# A nanobody against a WGR domain protein

The target is a WGR domain protein from Planctomycetia, possibly a single domain of it.

Target sequence: MENLIRLAFEAHSIELNRHRHYEITVGRDLFDDWTVAIRYGRVGAGGQAQRWAAKQTADVKRLVSERLRRRLTAKKRIGCPYRLVMLDSAPGLDAAAWLPRELMARFF

Starting nanobody, numbered sequentially along the chain: QVQLVETGGGLVQPGGSLRLSCTASGFTTSTSSTTWYRQAPGKQRELVAVIFSFGGGENYTDSVRGRFTISRDNTKNMVYLQMNSLKPEDTAVYYCNVYFIRSWGQGTQVTVSS

Modelled complex:
């Protein structure tokens, strides 16, 4: 298992006592498939995890874009927006090609 | 072994400018995304700006957009954060990070005060 891109997001509202995290990790598994791992839940709790694998990078990019768009509805759904708190990528990787630029800007 | 050193901080008046430098050894900055973070006393570290590898562009948090510019000098293997129109709320220790494994340096203190 090799991690290539990691994004972490947090949404906080003191008034609503909401403290959520959402993490996306793109990588490769032992079968040389592209992987997407997502971990999410309340900050400080165990939370939930989901994992997908795909042969094609286009499928990974599509999945990442879909999940990011869903995080943009957080203000309506949970009363506070997600913000990007960590961005990390492997050296030598063209990370911008994996991340939709205009969509990512919405989390800064 | 990869190492990062932040320099260029200081004390400036509101409206002033500073240029921070991120000096990297052990890798080439043009092939790595570089991020700037900052941490004010009593606050969580926050992401400020990113410059992507391979000419993939830049992005900024809303509070600094239009005032800060992140750039890369490939001949010196350095990444810069040019900070203009500085405000008291920009006061923080600034850190850079350039790869997957986080290794926080000591950072560079920026203080904006009249």

Every structure and binding outcome described here is a computational prediction, not a measurement.

## CDR1, CDR2 and the target's Gly92 loop

The first mutant has isoleucine in place of Thr31, lysine in place of Phe54 and arginine in place of Gly57. Thr31 shares a backbone hydrogen bond with target Gly92, Phe54 lies against target Gly92, Leu93 and Asp94, and Gly57 grazes target Arg101. Predicted binding is far weaker, so the starting nanobody remains the working design. No reliable binding mode emerges, and no single mutation can be blamed.

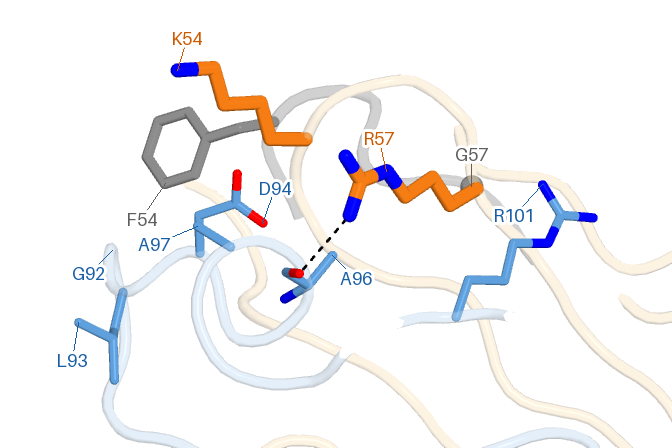
Lysine in place of Phe54 and arginine in place of Gly57 near target Asp94 and Arg101, with old side chains gray, new ones orange and target residues blue. These views use one predicted model apiece and draw its polar contacts as dashes; a bond that most other predictions lack is treated as absent in the text.

The next has leucine in place of Phe54, serine in place of Gly57 and leucine in place of Phe100. In CDR3, Phe100 contacts target Asn3, Arg6, Asp88 and Ser89. The combination is computed to be strongly unfavorable. Its placement is uncertain; losing both aromatic rings may remove too much contact surface.

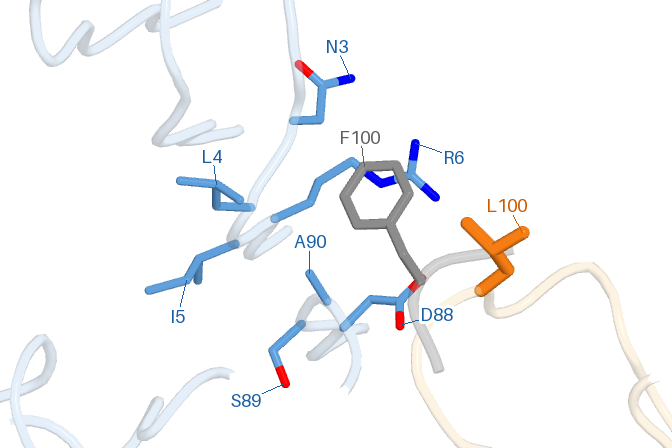
Leucine in place of Phe100 near target Arg6 and Asp88, overlaid on the earlier pose.

Lysine in place of Thr31 comes with tyrosine in place of Gly56 and tryptophan in place of Gly57. Both glycines skim target Arg101, and Gly56 also skims target Ala96. These mutations are predicted to impair binding severely, leaving no dependable pose. Adjacent bulky rings might strain CDR2.

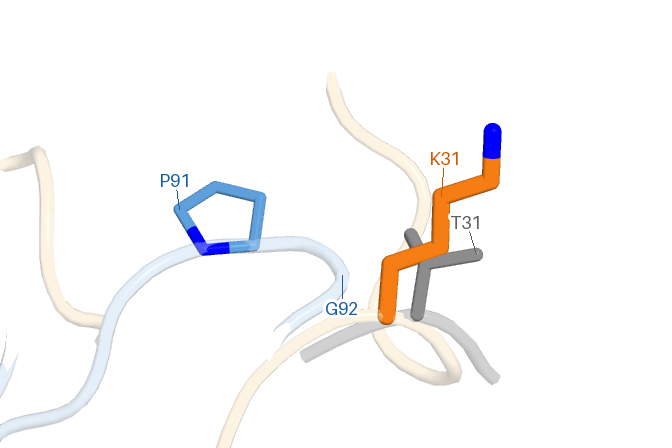
Lysine in place of Thr31 near target Pro91 and Gly92.

## The target's Leu84–Ser89 strand

Another mutant carries tyrosine in place of Ser33, isoleucine in place of Phe100 and lysine in place of Arg102. Ser33 brushes target Ser89 and Ala95, while Arg102 sits near the like-charged target Arg6. Predicted binding is much weaker, and the complex is poorly defined. Crowding at position 33 or loss of the Phe100 ring could be responsible.

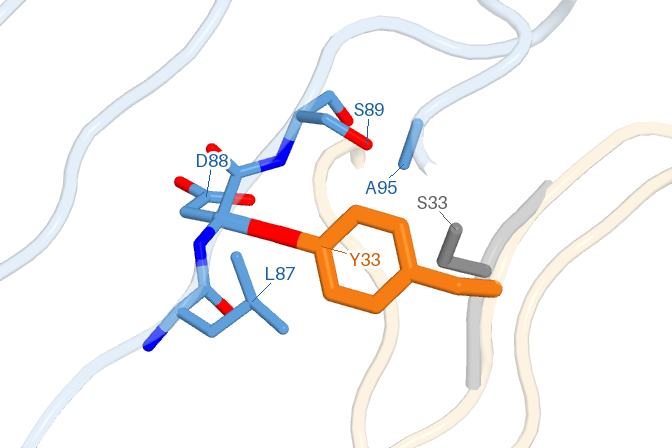
Tyrosine in place of Ser33 near target Leu87, Ser89 and Ala95.

Next come valine in place of Thr35, arginine in place of Gly57 and glycine in place of Tyr99. Thr35 only grazes target Leu87, and Tyr99 rests against target Pro91. The set is computed to be highly favorable and becomes the working design. Val35 now meets Leu87, a sensible nonpolar match, and Arg57 lies against target Arg101 despite their like charges. Gly99 makes only slight contact, and binder Asn59 loses target Ala105. Removing the tyrosine may let the surfaces settle closer, but the mutations' contributions cannot be separated.

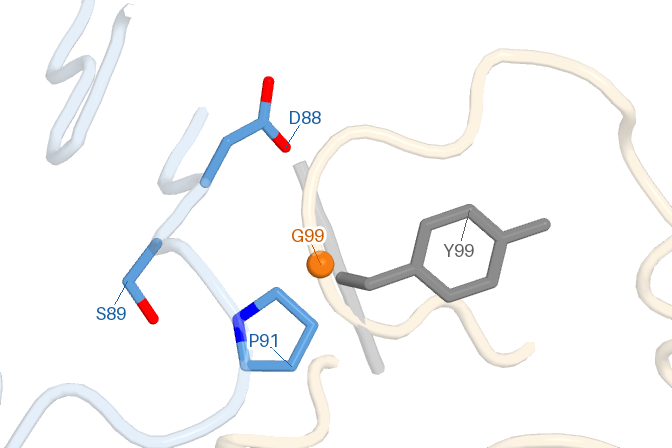
Glycine in place of Tyr99 near target Asp88, Ser89 and Pro91.

## CDR2 and its neighbors

Asparagine in place of Thr31 joins isoleucine in place of Val35 and glutamine in place of Ser53, which hydrogen-bonds to the backbone of target Leu93. This is predicted to impair binding greatly. No trustworthy pose results; all these side chains grow, perhaps beyond the space available.

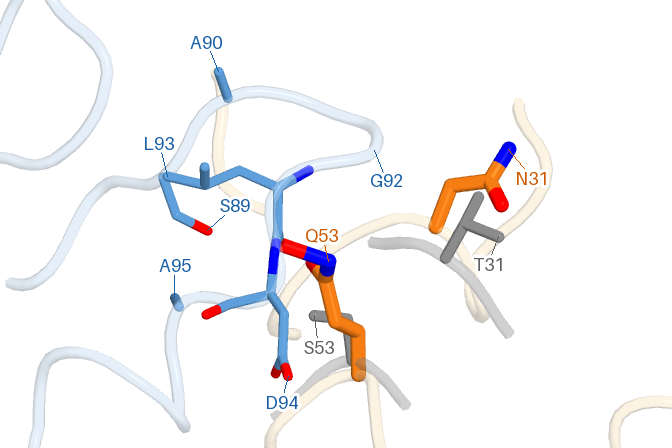
Glutamine in place of Ser53 and asparagine in place of Thr31 near target Gly92 and Leu93.

Lysine in place of Phe54 now appears alone, removing the ring from target Gly92–Asp94. Predicted binding is weaker. The lysine makes no stable contact, suggesting that here a flexible chain cannot substitute for the flat ring.

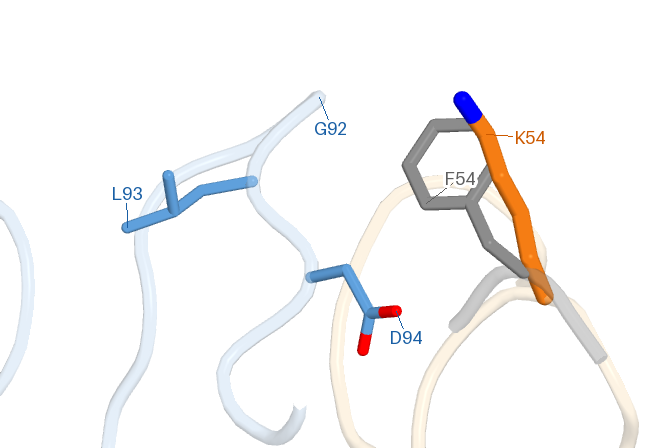
Lysine in place of Phe54 near target Gly92–Asp94.

The following mutant has tyrosine in place of Phe52, histidine in place of Ser53 and leucine in place of Phe100. Phe52 occupies a hydrophobic patch of target Leu87, Ala95, Ala96 and Leu99, while Phe100 now spans target Asn3–Arg6 and Asp88–Ala90. The result is computed to be very unfavorable, with no reliable placement. A hydroxyl may suit that patch poorly, and leucine may underfill the site of Phe100.

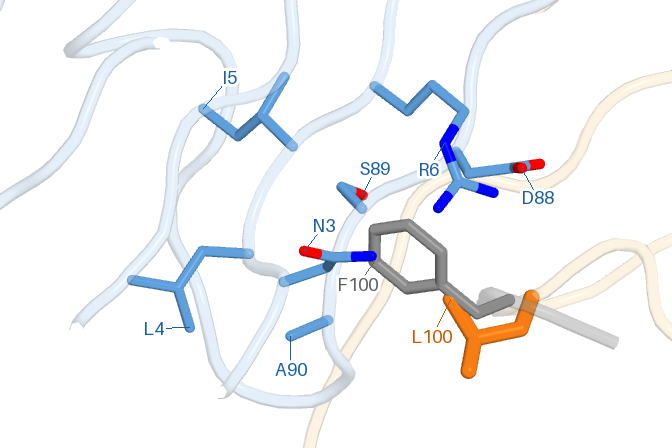
Leucine in place of Phe100 between target Asn3–Arg6 and Asp88–Ala90, overlaid on the earlier pose.

## Around target Pro91 and Asp94

Tyrosine in place of Phe27 alters a CDR1 ring that rests on target Pro91. This mutation is predicted to improve binding and enters the working design. Tyr27 keeps the same partner, as aromatic rings often do with proline, so the contacts do not explain the gain.

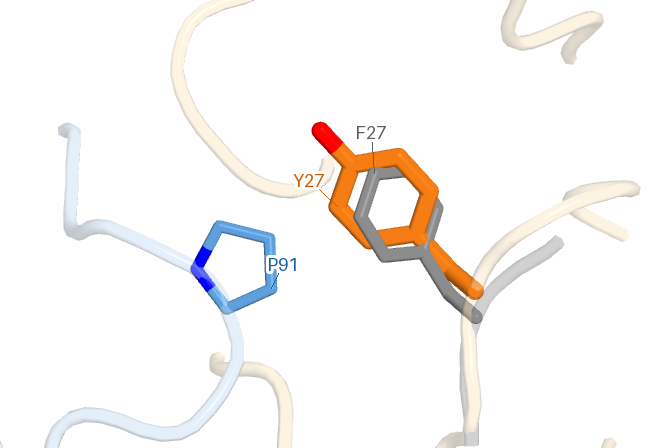
Tyrosine in place of Phe27 beside target Pro91.

Serine in place of Tyr27, aspartate in place of Thr31 and methionine in place of Phe100 together change the residues facing target Pro91, Gly92 and the strands. Predicted binding is far weaker. Asp31 keeps the backbone bond and touches Pro91, but Ser27 loses its contact and Met100 misses target Leu4, Ile5 and Arg6. The lost surface probably outweighs the addition.

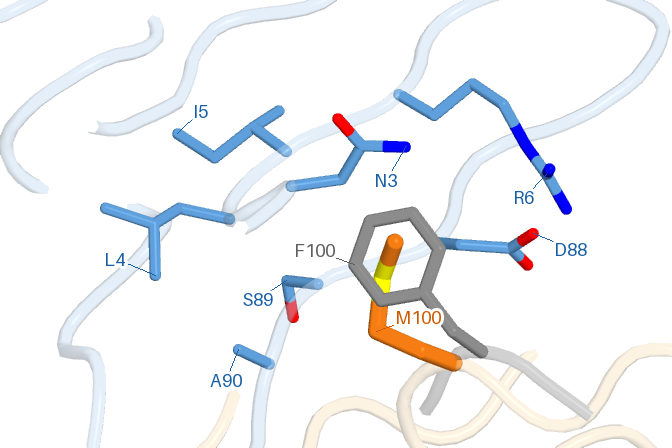
Methionine in place of Phe100 near target Asn3–Arg6 and Asp88–Ala90.

Lysine in place of Phe54 returns alone, now alongside Tyr27, again removing the ring from target Gly92–Asp94. It is computed to be strongly unfavorable. Lys54 touches only Asp94, and the binder's Leu47, Phe52 and Ser53 lose their links to target Met86, Leu99 and Leu93, respectively. The ring seems to steady its surroundings in this setting.

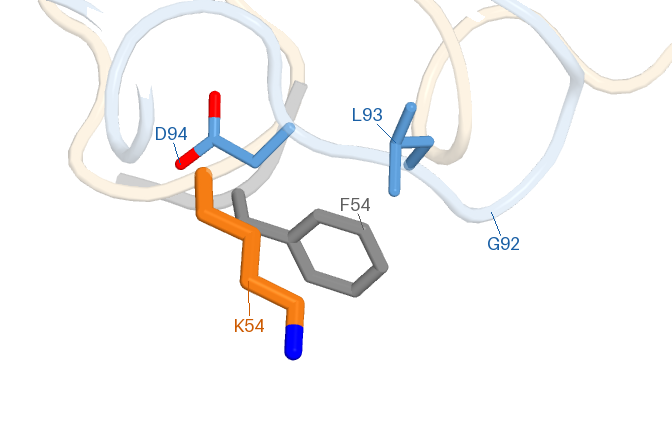
Lysine in place of Phe54 beside target Gly92–Asp94.

The same lysine in place of Phe54 is then combined with glycine in place of Thr29, which has no stable contact, and isoleucine in place of Thr31, the backbone partner of target Gly92. Predicted binding is stronger, and this becomes the working design.

Gly29 grazes target Pro91, Lys54 touches target Asp94, Ile31 makes no lasting contact, and Ser53 loses its bond to target Leu93. However, binder Ser30 takes over the Gly92 backbone bond, and binder Ser32 hydrogen-bonds to target Ser89 and the Leu93 backbone. CDR1 apparently rearranges, perhaps helped by glycine's flexibility. Since Lys54 alone impairs predicted binding, the gain seems to need one or both CDR1 mutations.

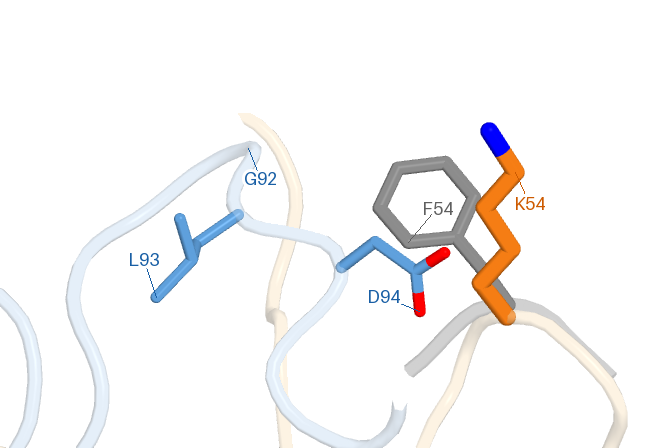
Lysine in place of Phe54 near target Gly92, Leu93 and Asp94.

Methionine in place of Tyr27 takes the ring away from target Pro91. Predicted binding is essentially unchanged, and the working design keeps tyrosine. Met27 also rests on the proline, suggesting that a sizable side chain suffices without being aromatic.

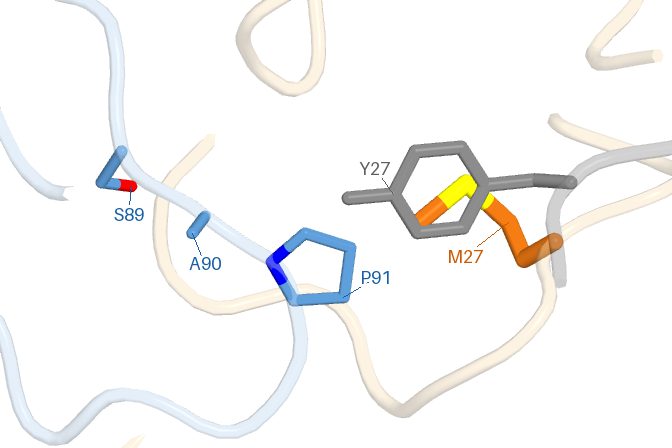
Methionine in place of Tyr27 near target Ser89–Pro91.

## The CDR1 serines and their surroundings

Phenylalanine in place of Ser33 replaces a residue that now hydrogen-bonds to target Ser89 through both backbone and side chain. It is predicted to impair binding severely. The ring reaches target Leu87, but the binder shifts, and its Tyr27, Ser30 and Ser32 lose their links to target Pro91, Gly92 and Ser89. The site appears too tight for a ring, consistent with the earlier mutant carrying Tyr33.

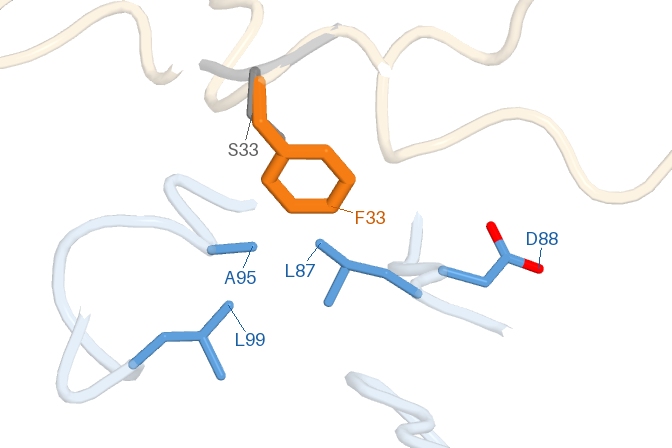
Phenylalanine in place of Ser33 near target Leu87 and Ala95, with the old binder overlaid on the new pose.

Aspartate in place of Ser30, glycine in place of Ser32 and glutamine in place of Phe100 alter the bonds to target Ser89, Gly92 and Leu93 and the ring against the strands. Predicted binding is much weaker. No pose is dependable, plausibly because both the serine hydroxyls and the ring are gone.

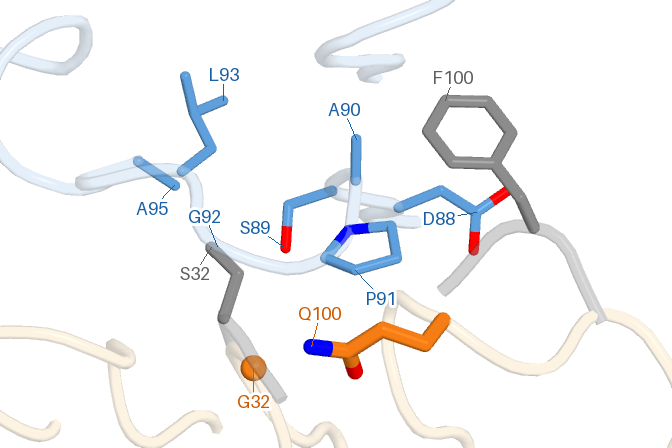
Glutamine in place of Phe100 and glycine in place of Ser32 near target Asp88–Leu93, overlaid on the earlier pose.

Tyrosine in place of Ser30 accompanies valine in place of Phe52, in the hydrophobic patch, and leucine in place of Arg57. That arginine now touches target Ala96 and Arg101 and hydrogen-bonds to the target's Leu99 backbone. The mutant is computed to be highly unfavorable. Tyr30 touches target Gly92 without hydrogen bonds, Val52 misses target Leu87 and Leu99, and Leu57 keeps only Arg101. Binder Ser32, Ser33 and Leu47 also lose contacts, suggesting a general loosening.

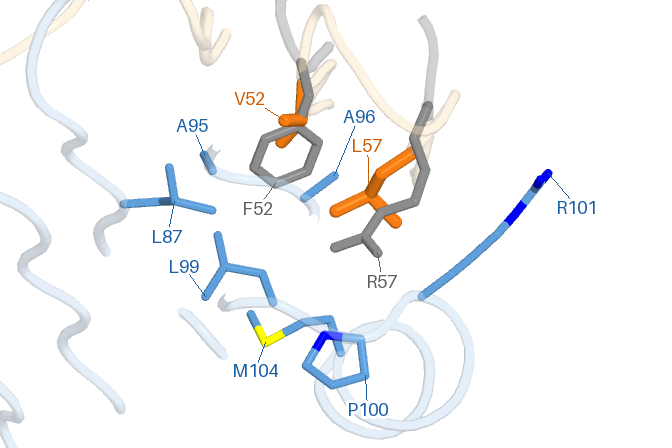
Leucine in place of Arg57 and valine in place of Phe52 near target Leu87, Leu99 and Arg101.

## Where CDR1 meets CDR3

Next are glycine in place of Tyr27, serine in place of Thr28 and alanine in place of Gly99. Tyr27 covers target Pro91, Thr28 brushes it, and Gly99 skims target Asp88 and Ser89. Predicted binding is far weaker. Positions 27 and 28 lose contact, and Ala99 adds little. Binder Asn97 gains a hydrogen bond to Asp88, but Ser33 loses its backbone bond to Ser89. Uncovering Pro91 is a likely contributor.

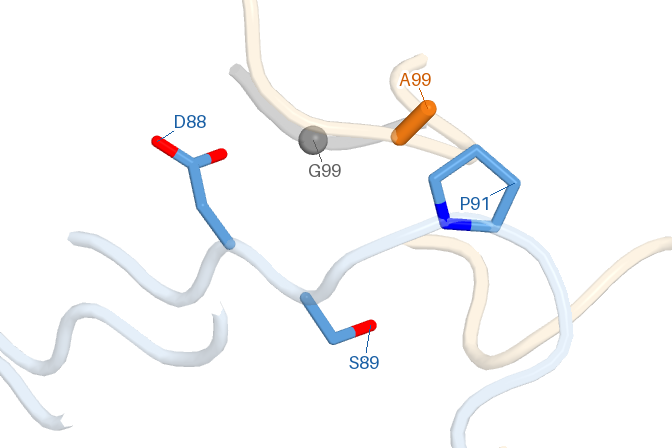
Alanine in place of Gly99 near target Asp88, Ser89 and Pro91.

Isoleucine in place of Thr28 comes with proline in place of Gly99 and arginine in place of Ser32, the partner of target Ser89 and Leu93. These are predicted to impair binding greatly, leaving the placement unresolved. Arginine may crowd the serine's site, and proline may distort CDR3.

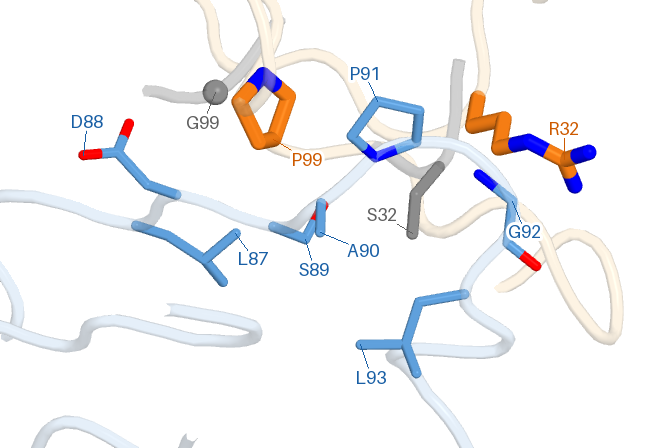
Arginine in place of Ser32 and proline in place of Gly99 near target Leu87–Leu93, overlaid on the earlier pose.

## What the target wants

The best design carries Tyr27, Gly29, Ile31, Val35, Lys54, Arg57 and Gly99. Its interface is confidently modelled, and its predicted binding is far stronger than at the start.

Final sequence: QVQLVETGGGLVQPGGSLRLSCTASGYTGSISSTVWYRQAPGKQRELVAVIFSKGGRENYTDSVRGRFTISRDNTKNMVYLQMNSLKPEDTAVYYCNVGFIRSWGQGTQVTVSS

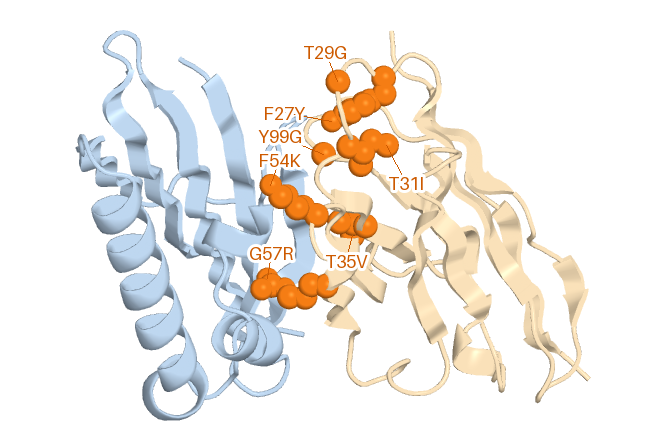
The final complex, with the target pale blue, the binder pale orange and side chains that differ from the start as orange spheres.

The predictions favor a hydrophobic core: binder Val35 against target Leu87, Phe52 in the patch beside it, and Phe100 across target Asn3–Arg6 and Asp88–Ala90. Every mutant replacing either ring has much weaker predicted binding, though none isolates that change. The unmutated binder residues Tyr37, Leu47, Val50 and Asn59 extend the interface over target Leu84–Leu87 and Phe108.

Along target Ser89–Leu93, the predictions favor small hydrogen-bonding serines at binder positions 30, 32 and 33, with tyrosine or methionine at 27 covering Pro91. They also favor, as part of a set, glycine at 99 and an arginine at 57 that reaches the target's Leu99 backbone. They disfavor a ring at 33, mutants with a tiny residue at 27, and lysine at 54 without the accompanying CDR1 changes.